# Side-chain chemistry at the interface of a minibinder and a response regulator

A protein surface that mixes hydrophobic and charged groups poses a double problem: a binder must cover the former without stripping water from the latter and leaving them unpaired. The target here was the DNA-binding response regulator that forms a two-component system with EnvZ in Pseudomonadota.

Target sequence: MYPLAATLRGLISAPPTMTSMDMQQHCVLVVDDDPDLRKLIGEFLSAHGYQVDVAGNAAEMRKSVAQRRPDLIVLDVMMPGEDGLSAARALASERGSPAVIMLRALGNDTDRIIGLEVGADDCLAKPCNPRELLARVRALLRRRQAGRE

Starting minibinder, 92 residues: PSLAEEILRQFAEALRQIAALLREEGEERLRRATVAQRDAFIAASRRGHAEGLDVAGEFIGYMRARRGQLSEDVKWFVTQMRIRLERYRASQ

This is the structural model for those sequences.
């Protein structure tokens, strides 16, 4: 008889299997010039199993990427400026580029065009549902993990 | 629509989301206050943009005073409302 103790021991001793991503801790970079929103998004994603770096401007974004390359960037459309857009495009042209989710302030055509320029994988209008942000982060990282071969 | 009108629309949506979250979390007292404030916000917004924004500011203050009782999800929406209101007022 297969012992239940061996089965339970495997379940108890293994990390919780909440999603396949929980076995691989992904790095997310949050780029937003508002310190309160940056902290709120960062703490939210950290509480849900991600390694989170934050940046308030393009210089901080470049420094953070140099220290640790993100798997995904949450990018506020109002923060990047020309310098931030250039940095995001440079990352997008490299092998293993991060996934990009843009947070749109008004959802206008300008925000959509900027998303296309930086190669955003998804856009989410503000005010955003935090569960929706999390679901989109999980879906994008799951898709990119599945494509690693 | 004007910038003020779009902000008022975003606040109505945020209030709806907050009320739904509070219902799911079992925070009935806060949920009832939020629903009442949403109704007051809509009525004030019909009278004028400034009146609507004032009601939203009062709600934001009410919720921030209670932030120790708020889940991360609810704090998320309240913070977004506050930032949007502050940025709008600074641009006037």
């Amino acid at each position: 008889m297969y012992p239940l103790a061996a089965t339970l021991r495997g379940l108890i001793s293994a990390p919780p299997t909440m999603t396949s991503m929980d076995m691989q801790q992904h790095c997310v970079l949050v780029v937003d010039d508002d310190p309160d929103l940056r902290k709120l998004i960062g703490e939210f994603l950290s509480a849900h199993g991600y390694q989170v770096d934050v940046a308030g401007n393009a210089a901080e974004m470049r420094k953070s990427v140099a220290q640790r390359r993100p798997d995904l960037i949450v990018l506020d459309v109002m923060m990047p400026g020309e310098d931030g857009l250039s940095a995001a495009r440079a990352l997008a042209s490299e092998r293993g580029s991060p996934a990009v989710i843009m947070l749109r302030a008004l959802g206008n055509d300008t925000d959509r065009i900027i998303g296309l320029e930086v190669g955003a994988d998804d856009c989410l209008a503000k005010p955003c549902n935090p569960r929706e942000l999390l679901a989109r982060v999980r879906a994008l990282l799951r898709r990119r993990q599945a494509g690693r071969e | 629509p004007s910038l003020a009108e779009e902000i008022l629309r975003q606040f109505a949506e945020a209030l709806r989301q907050i009320a739904a979250l509070l219902r799911e979390e079992g925070e009935e007292r806060l949920r009832r206050a939020t629903v009442a404030q949403r109704d007051a916000f809509i009525a004030a917004s019909r009278r004028g943009h400034a009146e609507g924004l004032d009601v939203a500011g009062e709600f934001i203050g009410y919720m921030r005073a209670r932030r120790g009782q708020l889940s991360e999800d609810v704090k998320w929406f309240v913070t977004q409302m506050r930032i949007r209101l502050e940025r709008y007022r600074a641009s006037q």

All structures and changes in binding were predicted by computation, and none was measured experimentally. Each trial modified the working design, meaning the best variant up to that point, and was compared with it. Substitutions always refer to the binder.

## Around the target's Lys126 loop

The first trial introduced p.Arg84Val in helix 4. The starting design could not be placed reliably on the target, so the arginine had no assignable contacts. There was reason to expect that the substitution made binding stronger, and it was retained. Valine rested against target Ala105 and Lys126, suggesting that a compact, neutral side chain suited the lysine's surroundings better than a long cation.

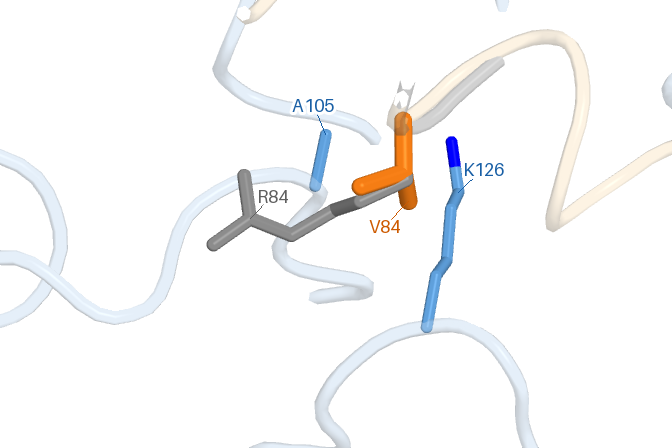
Substitution p.Arg84Val near target Ala105 and Lys126, with the old binder laid onto the new pose (old side chain gray, new orange, target residues blue). These views use one predicted model apiece and draw its polar contacts as dashes; the text goes by what most predictions agree on, which may be fewer bonds.

Further along helix 4, p.Tyr88Phe removed the hydroxyl from a residue that only grazed target Leu106. The predicted outcome was no real change in binding, and tyrosine was kept. Phenylalanine made no persistent contact, consistent with a peripheral position.

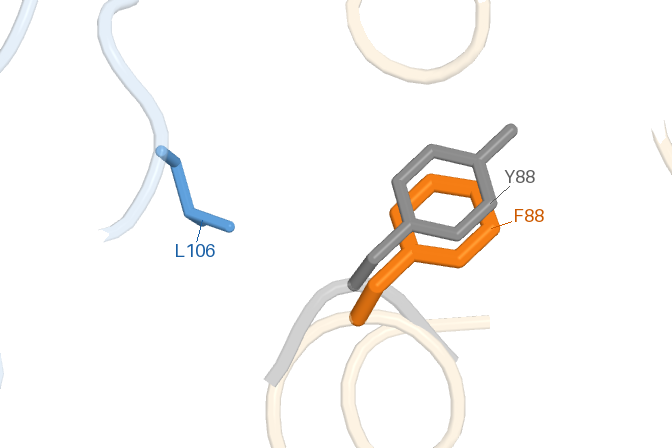
Substitution p.Tyr88Phe beside target Leu106.

In p.Gln80Phe/p.Val84Tyr, two helix 4 residues became aromatic. Gln80 had touched target Leu37 and Lys126 through Cys128, hydrogen-bonding to the Cys128 backbone, while Val84 had met target Ala105 and Lys126. The model expected binding to fall. Phe80 kept only Leu37 and Pro127, and Tyr84 reached target Met78 and hydrogen-bonded to Lys126. Binder Ala14 lost target Pro127, and binder Gln17 its hydrogen bond to target Asn129. Losing the backbone bond may have outweighed the new contacts, although neither substitution was isolated.

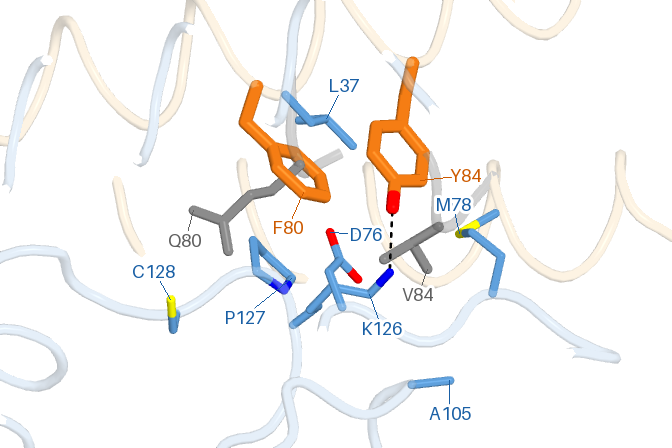
Substitutions p.Gln80Phe/p.Val84Tyr among target Leu37, Met78, Lys126, Pro127 and Cys128.

## The acidic edge and the neighboring loop

The substitution p.Thr79Asp altered a helix 4 residue lying against target Asp36, Leu37 and Leu40. The variant was predicted to engage the target far less strongly than the working design did. No reliable pose emerged; the carboxylate was plausibly repelled by Asp36 and costly to bury against the leucines.

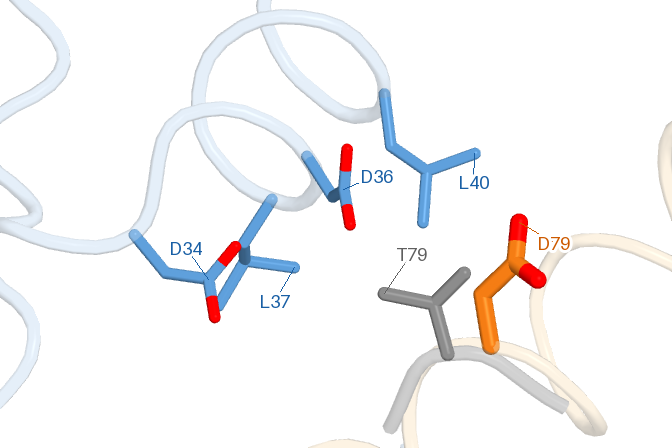
Substitution p.Thr79Asp with target Asp34, Asp36, Leu37 and Leu40.

The pair p.Ala14Met/p.Val84Asn changed a helix 1 contact with target Pro127 and the valine beside target Ala105 and Lys126. According to the model, it likely diminished binding. Met14 still met Pro127, but Asn84 merely brushed Lys126 and Pro127. Binder Gln10 gained a hydrogen bond to the Lys126 backbone, whereas binder Gln17 and Phe77 lost target Asn129, and binder Trp76 lost target Phe44. Poorer nonpolar packing at position 84 was one possible cause.

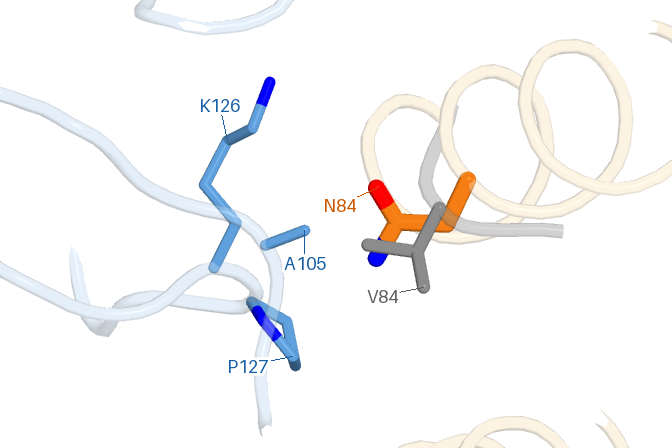
Substitution p.Val84Asn near target Ala105, Lys126 and Pro127.

Next came p.Gln10Met/p.Met81Leu. Gln10, in helix 1, had lightly touched target Ala125 through Pro127, and Met81, in helix 4, had just reached Pro127. With both substitutions in place, the binder was predicted to underperform the working design. Met10 settled against Lys126 and Pro127, Leu81 had no stable partner, and binder Asp73 gained target Pro130. Binder Gln80 lost its packing against target Cys128, but these mixed changes did not clearly explain the result.

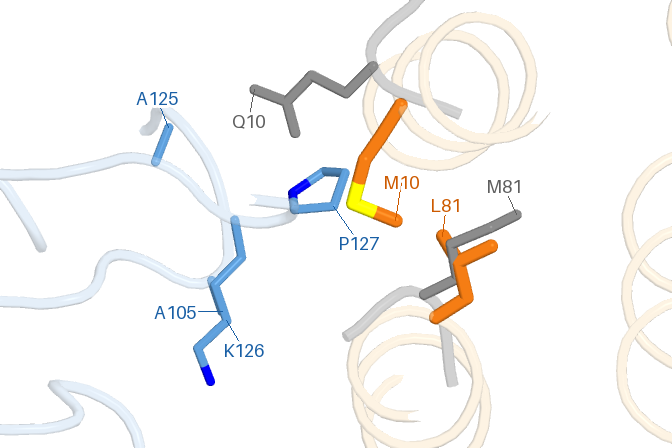
Substitutions p.Gln10Met/p.Met81Leu with target Ala105, Ala125, Lys126 and Pro127.

The substitution p.Arg82Leu replaced a helix 4 arginine that formed salt bridges with target Asp34 and Asp36. There was reason to expect much weaker binding. The variant could not be positioned with confidence, probably because leucine offered the two carboxylates neither charge nor hydrogen bonds.

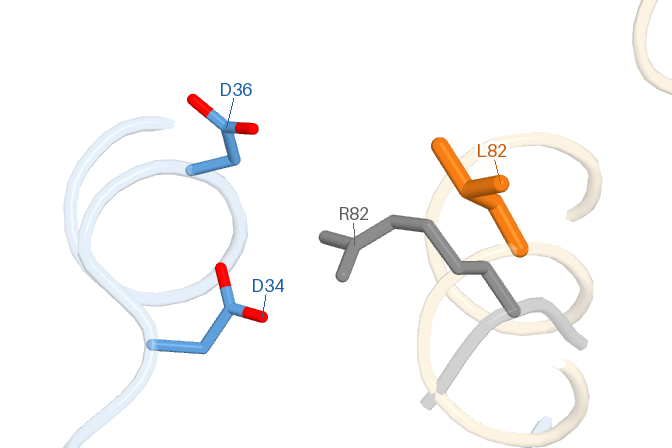
Substitution p.Arg82Leu opposite target Asp34 and Asp36.

Both positions in p.Phe77Gln/p.Arg87Lys lay in helix 4. Phe77 had covered target Pro127 through Asn129; Arg87 had paired with target Asp33 and Asp76 and leaned on Met78, close to the like charge of Lys126. The computed outcome was a loss of binding. Gln77 exchanged the ring's packing for a hydrogen bond to the Cys128 backbone, Lys87 kept Asp33 and Met78 but not Asp76, and binder Gln17 lost its bond to Asn129. Either reduced packing or the missing salt bridge could have been responsible.

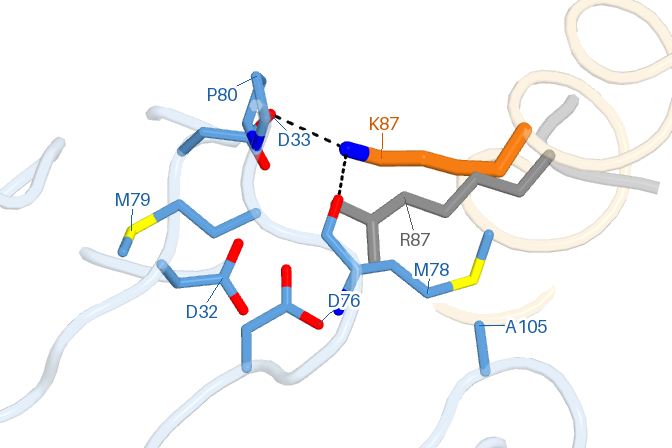
Substitution p.Arg87Lys with target residues including Asp33, Asp76 and Met78.

## The hydrophobic center and its flanks

The trial p.Trp76Met/p.Phe77Trp changed adjacent helix 4 residues. Trp76 had contacted target Leu40, Ile41, Phe44, Cys128, Pro130 and Leu133, and Phe77 target Pro127 through Asn129. The model expected binding to rise sharply, and both substitutions joined Val84 in the working design. Met76 lay against target Leu37, Leu40, Ile41, Phe44 and Pro130, while Trp77 extended the loop coverage to Pro130. Flexible methionine may have fitted the hydrophobic patch while the larger ring covered more loop, though their contributions were not separated. Binder Ala14, Gln17 and Gln80 lost interactions with target Pro127, Asn129 and Lys126, respectively.

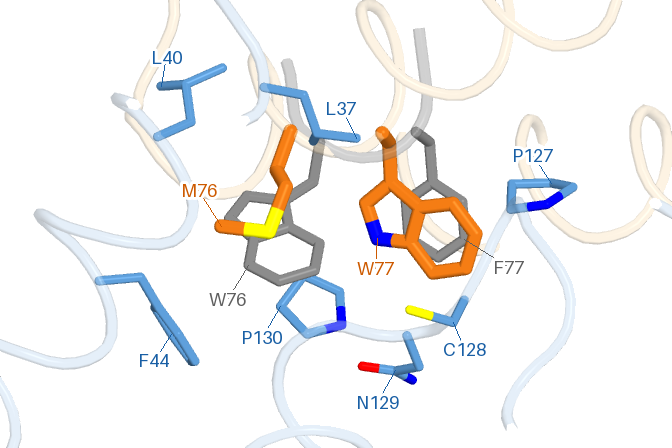
Substitutions p.Trp76Met/p.Phe77Trp against target Leu37, Leu40, Phe44 and Pro127 through Pro130.

In p.Gln17Ser/p.Arg87Phe, the helix 1 glutamine had only skimmed target Asn129, while the arginine still contacted target Asp33, Asp76 and Met78. The modelled variant engaged the target far less strongly than the working design did. Ser17 made no lasting contact, Phe87 lay against target Met78 and Ala105, and binder Thr79 lost target Leu40. Removal of both salt bridges seemed the likeliest explanation.

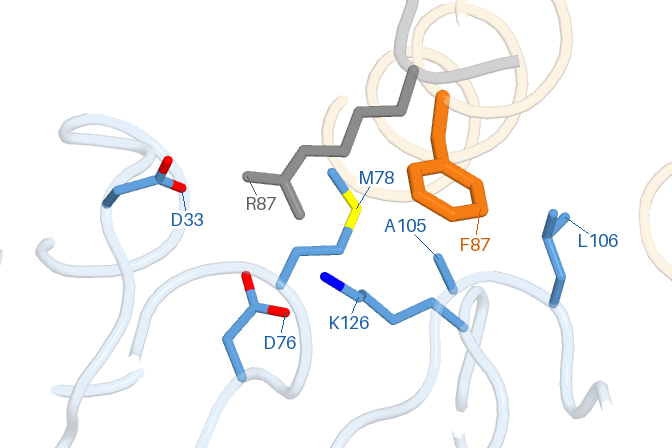
Substitution p.Arg87Phe near target Asp33, Asp76, Met78 and Ala105.

The helix 4 pair p.Asp73Leu/p.Met76Tyr replaced an aspartate at the fringe of target Phe44 and Arg131, along with the methionine on the hydrophobic patch. With these in place, the binder was expected to fall far short of the working design. Leu73 met target Phe44 and Pro130; Tyr76 touched target Leu37, Ile41, Cys128 and Pro130 but lost Leu40 and Phe44. A rigid, polar-tipped ring may have fitted poorly, and removing an acid near Arg131 may also have mattered.

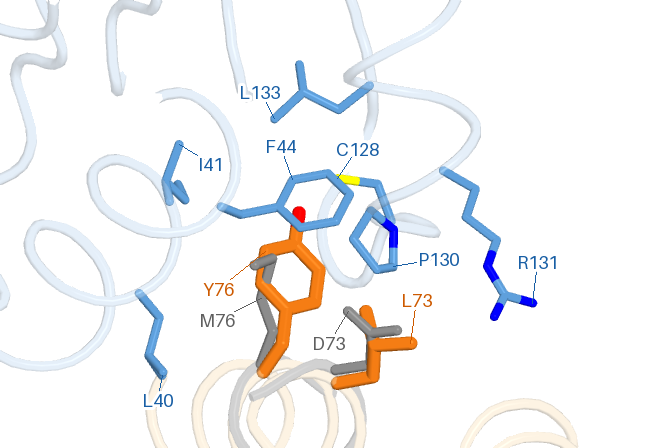
Substitutions p.Asp73Leu/p.Met76Tyr among target Leu40, Ile41, Phe44, Pro130 and Arg131.

## Polar contacts around the center

The substitution p.Arg82Lys exchanged the cation paired with target Asp34 and Asp36. By the model's account, it likely diminished binding. Lysine retained both salt bridges, so the contacts alone gave no explanation; arginine's broad guanidinium group may have offered better hydrogen-bond geometry.

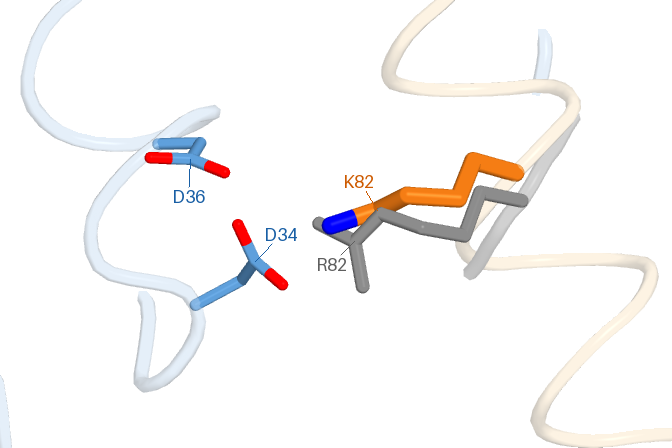
Substitution p.Arg82Lys facing target Asp34 and Asp36.

In helix 1, p.Glu24Thr replaced a salt-bridge partner of target Arg131. There was reason to expect neither stronger nor weaker binding, and glutamate stayed. Threonine had no consistent target contact, suggesting that this bridge contributed little.

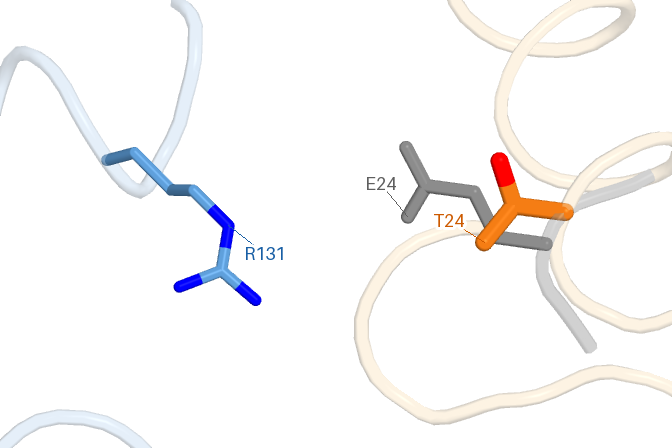
Substitution p.Glu24Thr near target Arg131.

The pair p.Gln80Leu/p.Val84Tyr changed the glutamine that touched target Leu37, Pro127 and Cys128 and bonded to the Cys128 backbone, together with the valine against target Lys126. The predicted outcome was a large loss of binding. No dependable pose remained. Leucine could not supply that hydrogen bond, but both replacements of Gln80 came with Tyr84, so the tyrosine's bulk was also a possible cause.

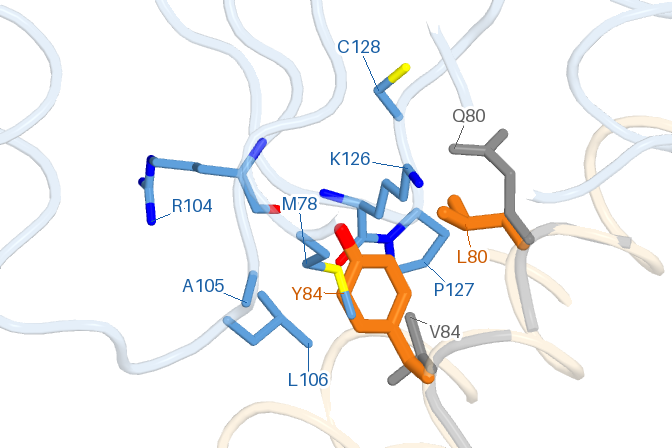
Substitutions p.Gln80Leu/p.Val84Tyr, laid onto the earlier design's pose, near target Met78, Ala105 and Lys126 through Cys128.

In p.Gln10Ser/p.Asp73Glu, the glutamine had rested on target Leu106 and Pro127, and the aspartate had scarcely reached target Phe44 and Arg131. The model expected binding to rise, and both substitutions were retained. Glu73 packed against Phe44 and Arg131 and formed a salt bridge with the latter. Ser10 kept Pro127, and binder Glu6 gained a hydrogen bond to the target Gly107 backbone. Glutamate's longer reach, the room left by serine, or both may have helped.

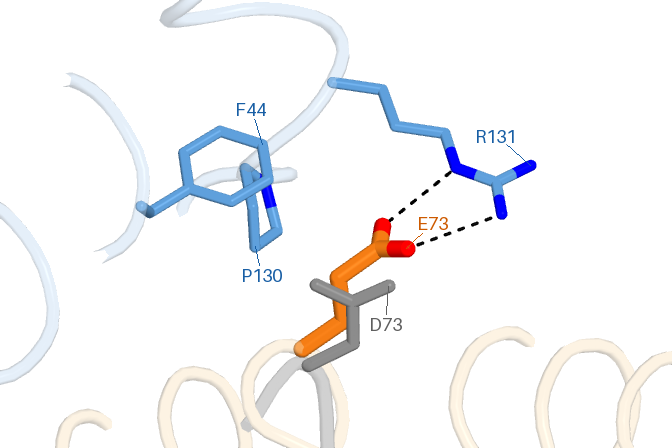
Substitution p.Asp73Glu with target Phe44, Pro130 and Arg131.

## The interface as a whole

The best design carried p.Gln10Ser/p.Asp73Glu/p.Trp76Met/p.Phe77Trp/p.Arg84Val. Its interface was modelled with confidence, and its predicted binding far exceeded that of the starting design.

Final sequence: PSLAEEILRSFAEALRQIAALLREEGEERLRRATVAQRDAFIAASRRGHAEGLDVAGEFIGYMRARRGQLSEEVKMWVTQMRIVLERYRASQ

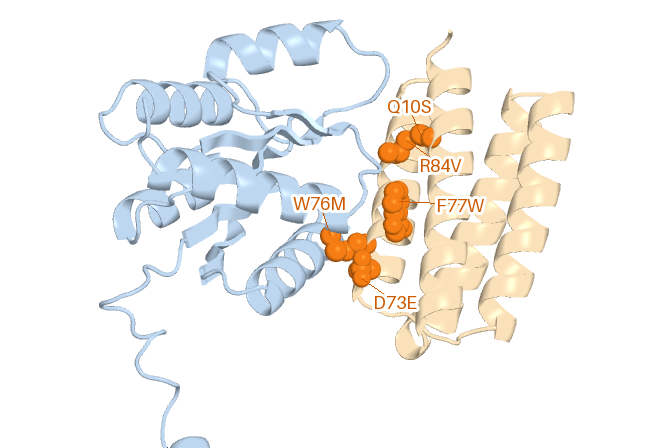
The final complex, with the target pale blue, the binder pale orange and side chains differing from the start as orange spheres.

The predictions favored an interface carried by binder helix 4. At its center, flexible Met76 on the target's hydrophobic patch was combined with aromatic Trp77 over the Pro127 loop, and Gln80 bonded to the target backbone. Small, uncharged side chains suited binder positions 79 and 84. Around them, the favored designs matched charges: binder Arg82 with target Asp34 and Asp36, and binder Glu73 with target Arg131. They also kept binder Arg87, although in the final model it contacted only target Met78. Binder positions 24 and 88 tolerated the changes tried.

The predictions argued against an acid at binder position 79 and against replacing Arg82, even with lysine. Less certainly, because the evidence came from paired substitutions, they disfavored tyrosine at 76, glutamine at 77, nonpolar residues at 80, tyrosine or asparagine at 84, and loss of arginine at 87.